# Side-chain substitutions in a minibinder against a phage gp6-like head-tail connector protein

The target was a phage gp6-like head-tail connector protein, with the sequence: MAVLTLEETKQYLRVDSSDEDGFISGLIETGERLCADVARMELSELEAHLPMVRIAVLYAAAYLYEHREQADHGELVQTLRSLLFGIRKEVF

The starting design was a 64-residue minibinder: SKEVRKKVKLKSNYADFLLYLAEGELEKAEENGGNEDYIKRAIYLLEKASDVIKEVIRIIKEDQ

Predicted complex (target, then binder):
Amino acid sequence: MAVLTLEETKQYLRVDSSDEDGFISGLIETGERLCADVARMELSELEAHLPMVRIAVLYAAAYLYEHREQADHGELVQTLRSLLFGIRKEVF
Amino acid sequence: SKEVRKKVKLKSNYADFLLYLAEGELEKAEENGGNEDYIKRAIYLLEKASDVIKEVIRIIKEDQ
Repeated sequence: MAVLTLEETKQYLRVDSSDEDGFISGLIETGERLCADVARMELSELEAHLPMVRIAVLYAAAYLYEHREQADHGELVQTLRSLLFGIRKEVF
Repeated sequence: SKEVRKKVKLKSNYADFLLYLAEGELEKAEENGGNEDYIKRAIYLLEKASDVIKEVIRIIKEDQ
């Protein structure tokens, strides 16, 4: 089960054309992987926390969409840690 | 191509995030007396970053 669909992500980003579908799909995948890494989880484990995970993945995808050339790694990671606070594993 | 450049940039950014996270785990290890679980996590993240970088190299070579 995917955490986000392309369509709902495009609605969040306010993108209504298909010109960037491939790129946005890559952003969603990267955001999912990054959220799993930050939470110290496998992707399959994120599905148990979908409401919170959906918010975090949308934030990551939107951040990378707008900051694709110069991402601030600390800024994004710290925000994701905050959004995932309730589910983030301490160690394993 | 332009699409390849976008893909390379996105994957390179992801690799950079993995390195940043690995450093954070090493900091946690220091705070916790060299806890091996944090060190193992850091190694895992570094190995994952290495795999991503290899994929980026493969993508660039295939575009040639």

The site was largely helical, with a hydrophobic stretch formed by target F23, L27, L34, V38, L64, L76 and V77. Its polar residues included target D37 and H73, and loops contributed target R40, R68 and E69. Helix 1 of the binder supplied most of the contacts, while helix 2 reached target D37, R40 and the C-terminal V91 and F92.

All structures were computed rather than measured, so every effect on binding should be read as a prediction. Each round made substitutions in the best design so far, termed the reference.

## Round 1. L21R and K48D

When L21R and K48D were introduced into the starting design, predicted binding declined sharply. Binder L21 had rested against target D37, V38 and V77, and binder K48, on helix 2, had formed a salt bridge with target D37. The variant could not be placed reliably, but a charge in a hydrophobic patch and an acid facing another acid were both plausible liabilities.

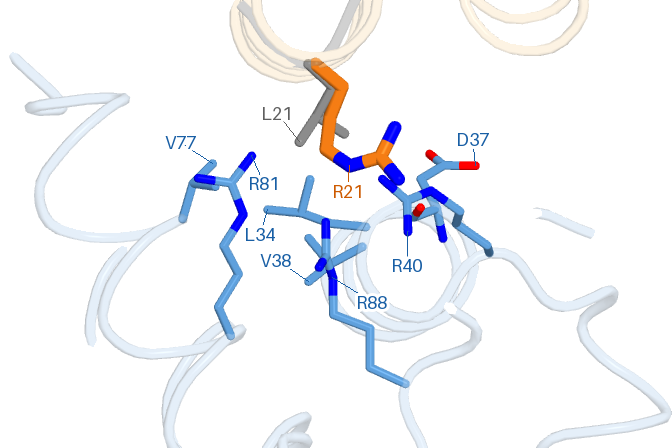
L21R overlaid on the reference pose near target D37, V38 and V77, with the old side chain gray, the new one orange and target residues blue. Dashes in these pictures mark polar contacts in a single prediction; the discussion ignores those that don't recur across predictions.

## Round 2. Y14F and Y20D

The pair Y14F and Y20D was likely a major setback. On helix 1, binder Y14 had lain against target T30 and R33 and hydrogen-bonded to target D37, while binder Y20 had covered target H73, G74 and V77. No dependable pose emerged. Phenylalanine lacks the hydrogen-bonding hydroxyl and aspartate lacks the broad ring, so either loss could have mattered.

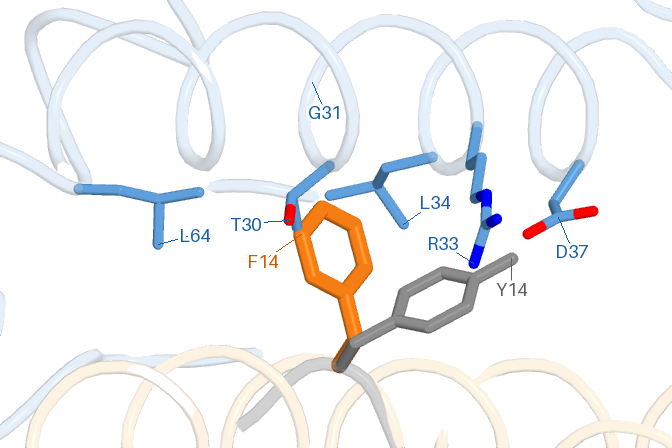
Y14F overlaid on the reference pose, with target T30, R33 and D37.

## Round 3. L10T and D16T

The bottom line on L10T and D16T was much poorer predicted binding. Binder L10 had fitted against target G26, L27 and T30, and binder D16 against target H73. The new contacts were uncertain. Threonine has less reach than leucine, and two β-branched residues may also have destabilized helix 1.

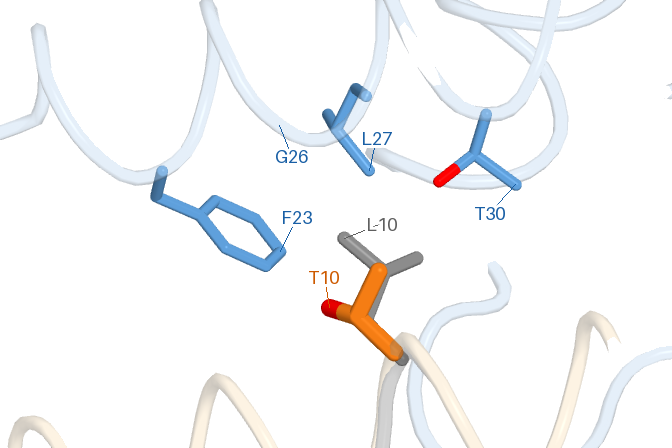
L10T overlaid on the reference pose, with target G26, L27 and T30.

## Round 4. F17R and K28D

The predicted affinity conferred by F17R and K28D roughly equaled that of the reference, which was retained. Binder F17 had contacted target L34, L64, H73, L76 and V77, and arginine kept all but L64, presumably through its long aliphatic stem. Binder D28 formed a salt bridge with target R40, where lysine had lacked a steady partner.

Binder Y20 also gained a hydrogen bond to target Q78, while binder N13 lost one to the backbone of target R68. The gains and losses may have canceled.

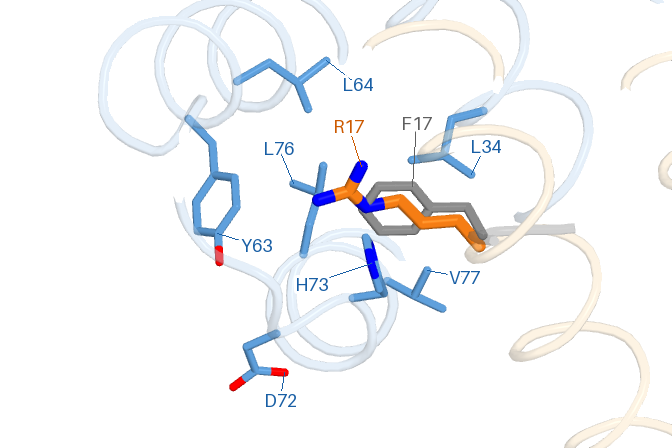
F17R among target L34, H73, L76 and V77.

## Round 5. F17L, L18A and D37N

According to the model, binding after the binder substitutions F17L, L18A and D37N moved steeply downward. Binder F17 had occupied the hydrophobic center, binder L18 had only grazed target D37, and the binder's own D37 had met target V91 and F92. Shrinking two neighboring hydrophobic residues may have weakened packing, but without a reliable pose the cause remained open.

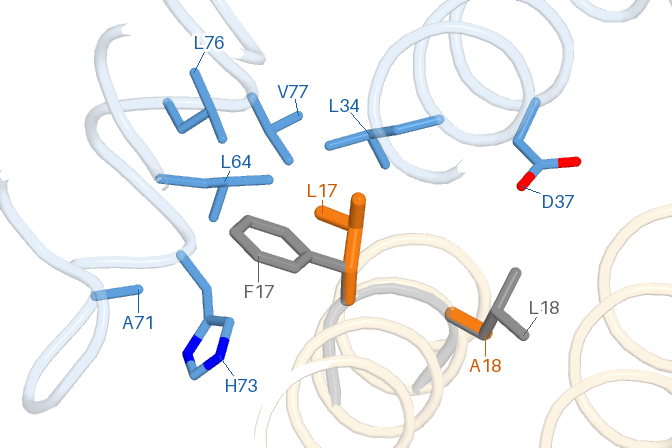
F17L and L18A overlaid on the reference pose, with target L34, D37, L64 and H73.

## Round 6. K6W and D37N

When K6W and D37N were introduced into the binder, predicted binding improved, and the variant became the reference. Binder W6, early in helix 1, lay against target F23 as lysine had, perhaps offering that ring a better nonpolar surface. Binder N37 kept target F92 but no longer met V91, and binder N13 moved its hydrogen bond from the backbone of target R68 to target H73. Neither substitution could be credited alone.

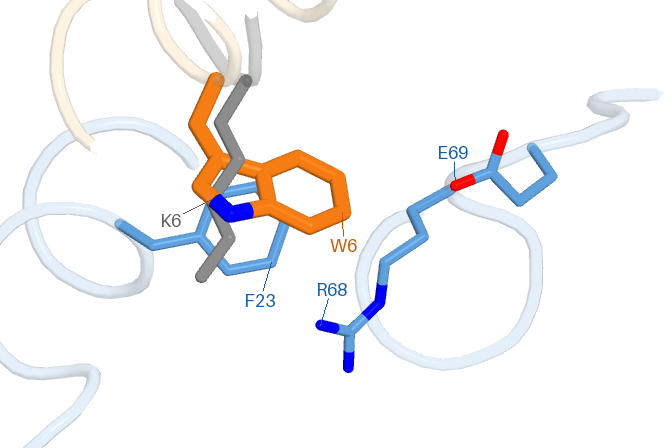
K6W with target F23, R68 and E69.

## Round 7. F17L and K61P

Combining F17L with K61P was likely a setback. Binder L17 retained target L34, H73 and L76 but lost L64, A71 and V77, and binder Y20 slipped off target H73. Binder position 61 made no steady target contact before or after, although proline could have disturbed the end of helix 2.

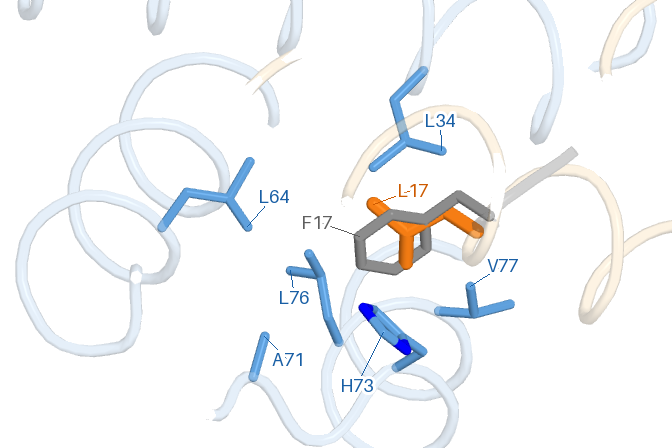
F17L with target L34, L64, A71, H73, L76 and V77.

## Round 8. W6D and R41E

For W6D and R41E, the computed verdict was far poorer binding. Binder R41, on helix 2, had hydrogen-bonded to the backbone of target D37 and leaned on target R40 and F92. Glutamate merely brushed target R40, despite replacing a like charge with an opposite one, which suggested that arginine's reach and hydrogen bond outweighed the repulsion. Binder D6 still touched target F23, though with little nonpolar surface to offer, and binder N13 lost its bond to target H73.

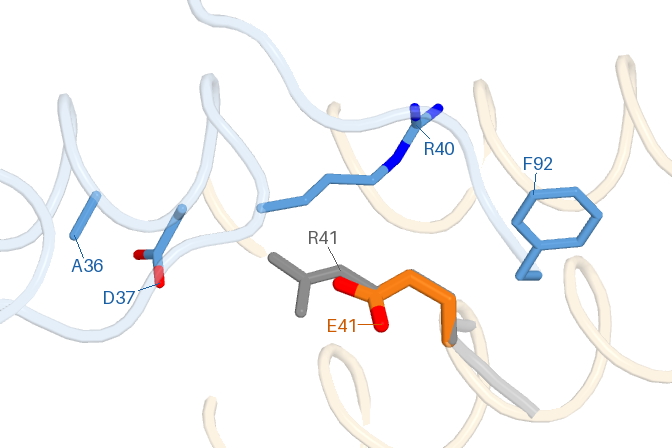
R41E with target D37, R40 and F92.

## Round 9. D16S and E25W

The affinity predicted with D16S and E25W trailed far behind that of the reference. Binder D16 had touched target H73, and binder E25, late in helix 1, had formed a salt bridge with target R40. The variant's placement was uncertain, but a bulky, neutral tryptophan could not have preserved that ion pair, a possible reason for the decline.

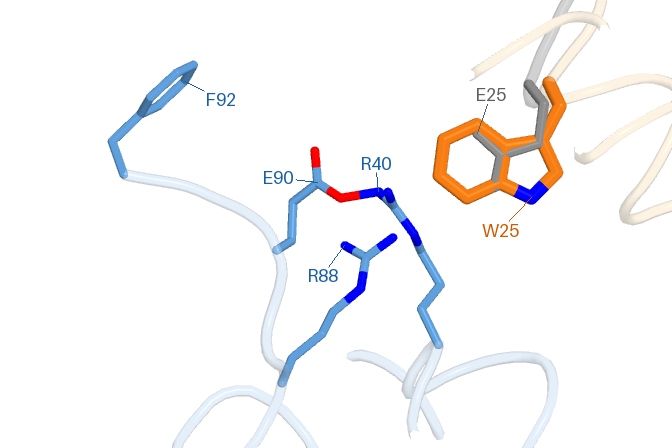
E25W with target R40, R88, E90 and F92.

## Round 10. E25Q and R41Y

In the model, binding after E25Q and R41Y fell far below the reference. Binder Q25 replaced the salt bridge to target R40 with a hydrogen bond. Binder Y41 preserved both the bond to the backbone of target D37 and the packing with target R40 and F92. Binder L21, however, lost contact with target D37 and V38. The lost ion pair and this looser packing may both have contributed.

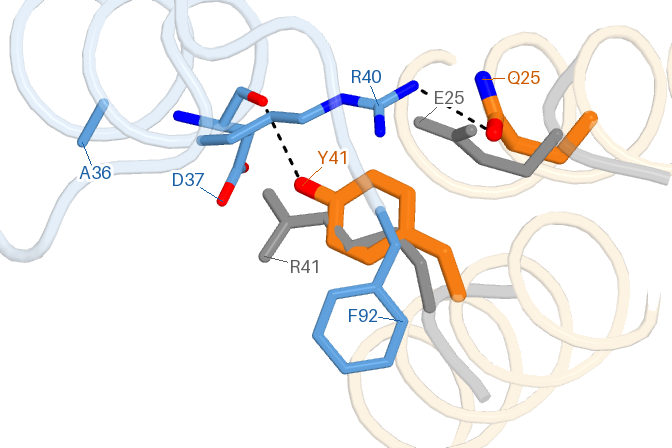
R41Y and E25Q with target D37, R40 and F92.

## Round 11. W6K and F17A

When W6K and F17A were introduced, predicted binding held about steady, and the reference was kept. Binder A17 reached only target L34, and binder Y20 and L21 lost target H73 and V77, respectively. In possible compensation, binder K6 added a salt bridge with target E20 while staying against F23, and binder N13 engaged target L64 and the R68 backbone. A large side chain at binder position 17 thus appeared dispensable in this setting.

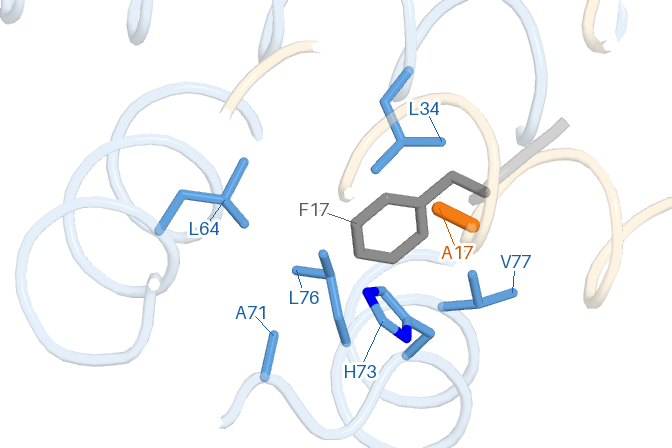
F17A with target L34, L64, H73 and V77.

## Round 12. N13K and F17L

Together, N13K and F17L were likely an improvement, and both were carried forward. Binder K13 exchanged asparagine's hydrogen bond to target H73 for packing against target L64, R68 and A71. Binder L17 held target L34, H73 and L76, and binder Y14 gained target L34.

Lysine, one helical turn from the leucine, thus covered target L64 and A71, which phenylalanine had vacated. This complementarity may explain why F17L fared better here than in rounds 5 and 7, although its other partners differed too.

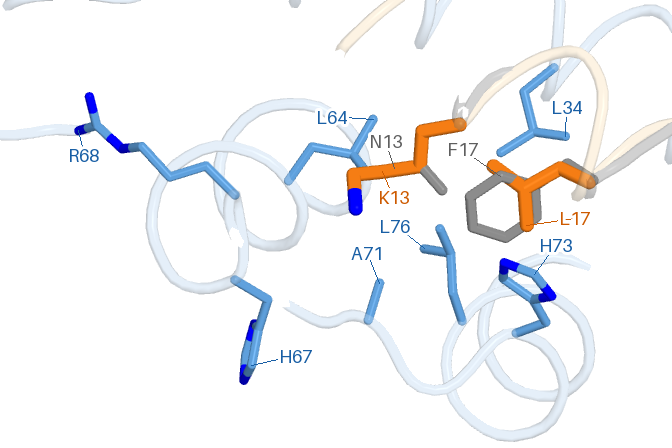
F17L and N13K with target L34, L64, R68, A71 and H73.

## Round 13. W6Y, Y20H and L21W

The net result of W6Y, Y20H and L21W was much weaker predicted binding. Binder W6 had covered target G22 and F23, while binder Y20 and L21 had flanked target V77. No trustworthy pose was obtained. Tryptophan may have been too bulky for the space beside target D37 and V38, and the smaller rings at binder positions 6 and 20 may have buried less surface.

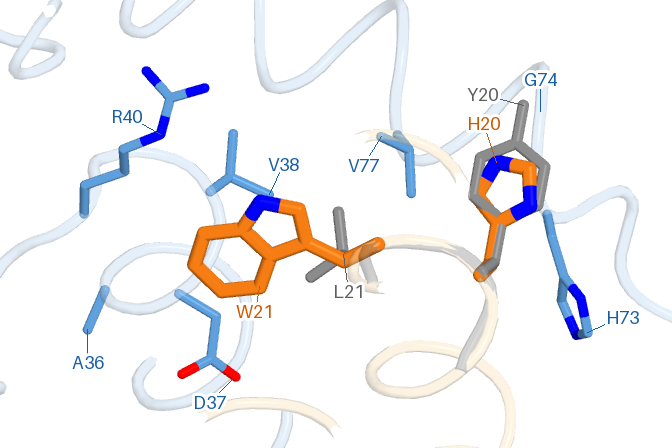
L21W and Y20H overlaid on the reference pose, with target D37, V38, H73 and V77.

## Round 14. K9F and R41E

The modeled affinity with K9F and R41E fell far short of the reference. Binder F9 traded lysine's salt bridge with target E69 for packing against target F23 and R68, and binder L10 shifted from target T30 to F23. Binder E41 again lost the bond to the backbone of target D37 and scarcely reached R40. The resemblance to round 8 implicated R41E without isolating it.

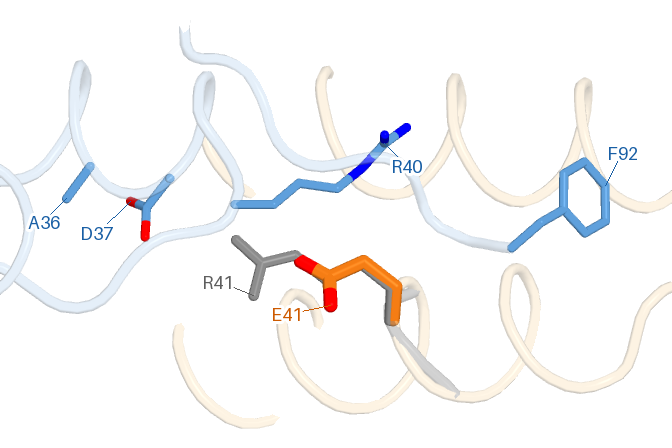
R41E with target A36, D37, R40 and F92.

## Round 15. D16S, N37W and D51S

Per the model, binding after D16S, N37W and D51S moved upward, and this variant became the reference. Binder S16 stayed against target H73 and added a hydrogen bond to it. On helix 2, binder W37 left target F92 for R40 and V91, surfaces suited to a broad indole ring, and binder Y38 gained a hydrogen bond to target E90. Binder position 51 had no steady contact in either form. The individual contributions were not separable.

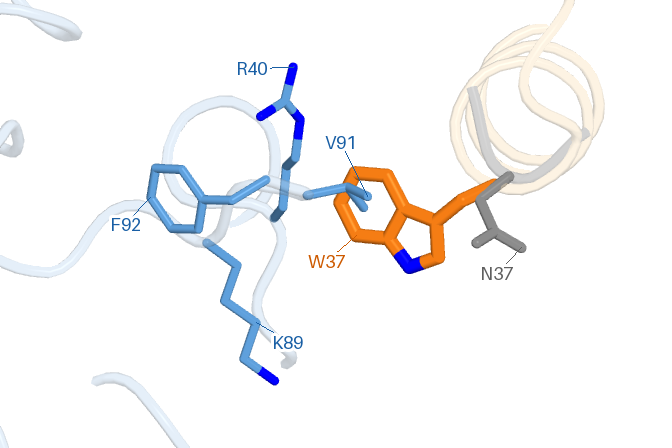
N37W with target R40, K89, V91 and F92.

## Round 16. K9F, W37N and R41E

When K9F, W37N and R41E were introduced, predicted binding declined. Binder K9 by then had no steady partner, and phenylalanine again found target F23 and R68. Binder N37 bonded to the backbone of target F92 but gave up tryptophan's packing with target R40 and V91. Binder E41 stayed against target R40 without bonding to target D37, and binder Y38 lost its bond to target E90. The losses along helix 2 may have outweighed the gains.

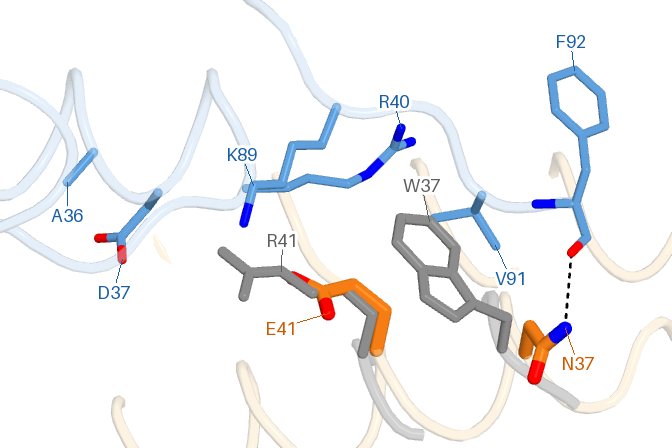
W37N and R41E with target D37, R40, V91 and F92.

## The final design and the preferences of the target

The best design overall came from round 15: SKEVRWKVKLKSKYASLLLYLAEGELEKAEENGGNEWYIKRAIYLLEKASSVIKEVIRIIKEDQ

It carried K6W, N13K, D16S, F17L, D37W and D51S, and was predicted to bind far better than the starting design, with a confidently modeled interface.

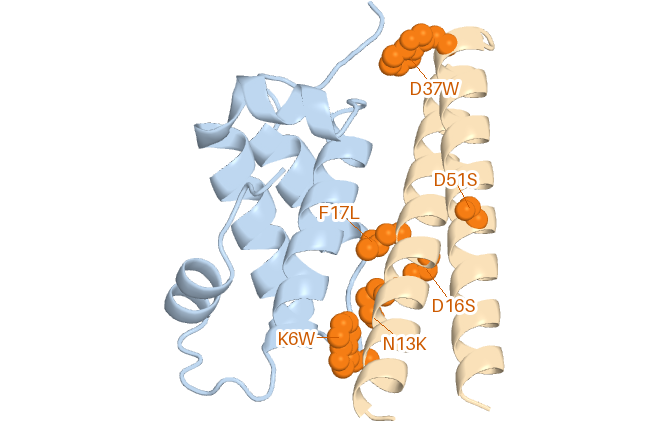
The final complex, with the target pale blue, the binder pale orange and side chains that differ from the start as orange spheres.

Because substitutions always came in groups, the preferences at single positions were inferred. On binder helix 1, the predictions favored a continuous packing face of W6, L10, Y14, Y20 and L21, running from target F23 past T30 to V38 and V77. Binder position 17 tolerated varied side chains depending on its partners, and did best as leucine with binder K13 covering target L64. A small hydrogen-bonding serine at binder position 16 suited target H73.

Around target D37, the predictions favored hydrogen bonds from binder Y14 and R41 and a positive charge at binder position 48. Around target R40, they favored an acid at binder position 25 and a large aromatic at position 37. They disfavored binder variants that put arginine or tryptophan at 21, replaced Y20, shortened L10, removed the salt bridges of E25 or K48, or placed proline in helix 2. Every variant that replaced binder R41 was also predicted to bind less well, so its closeness to the like-charged target R40 was a poor reason to change it.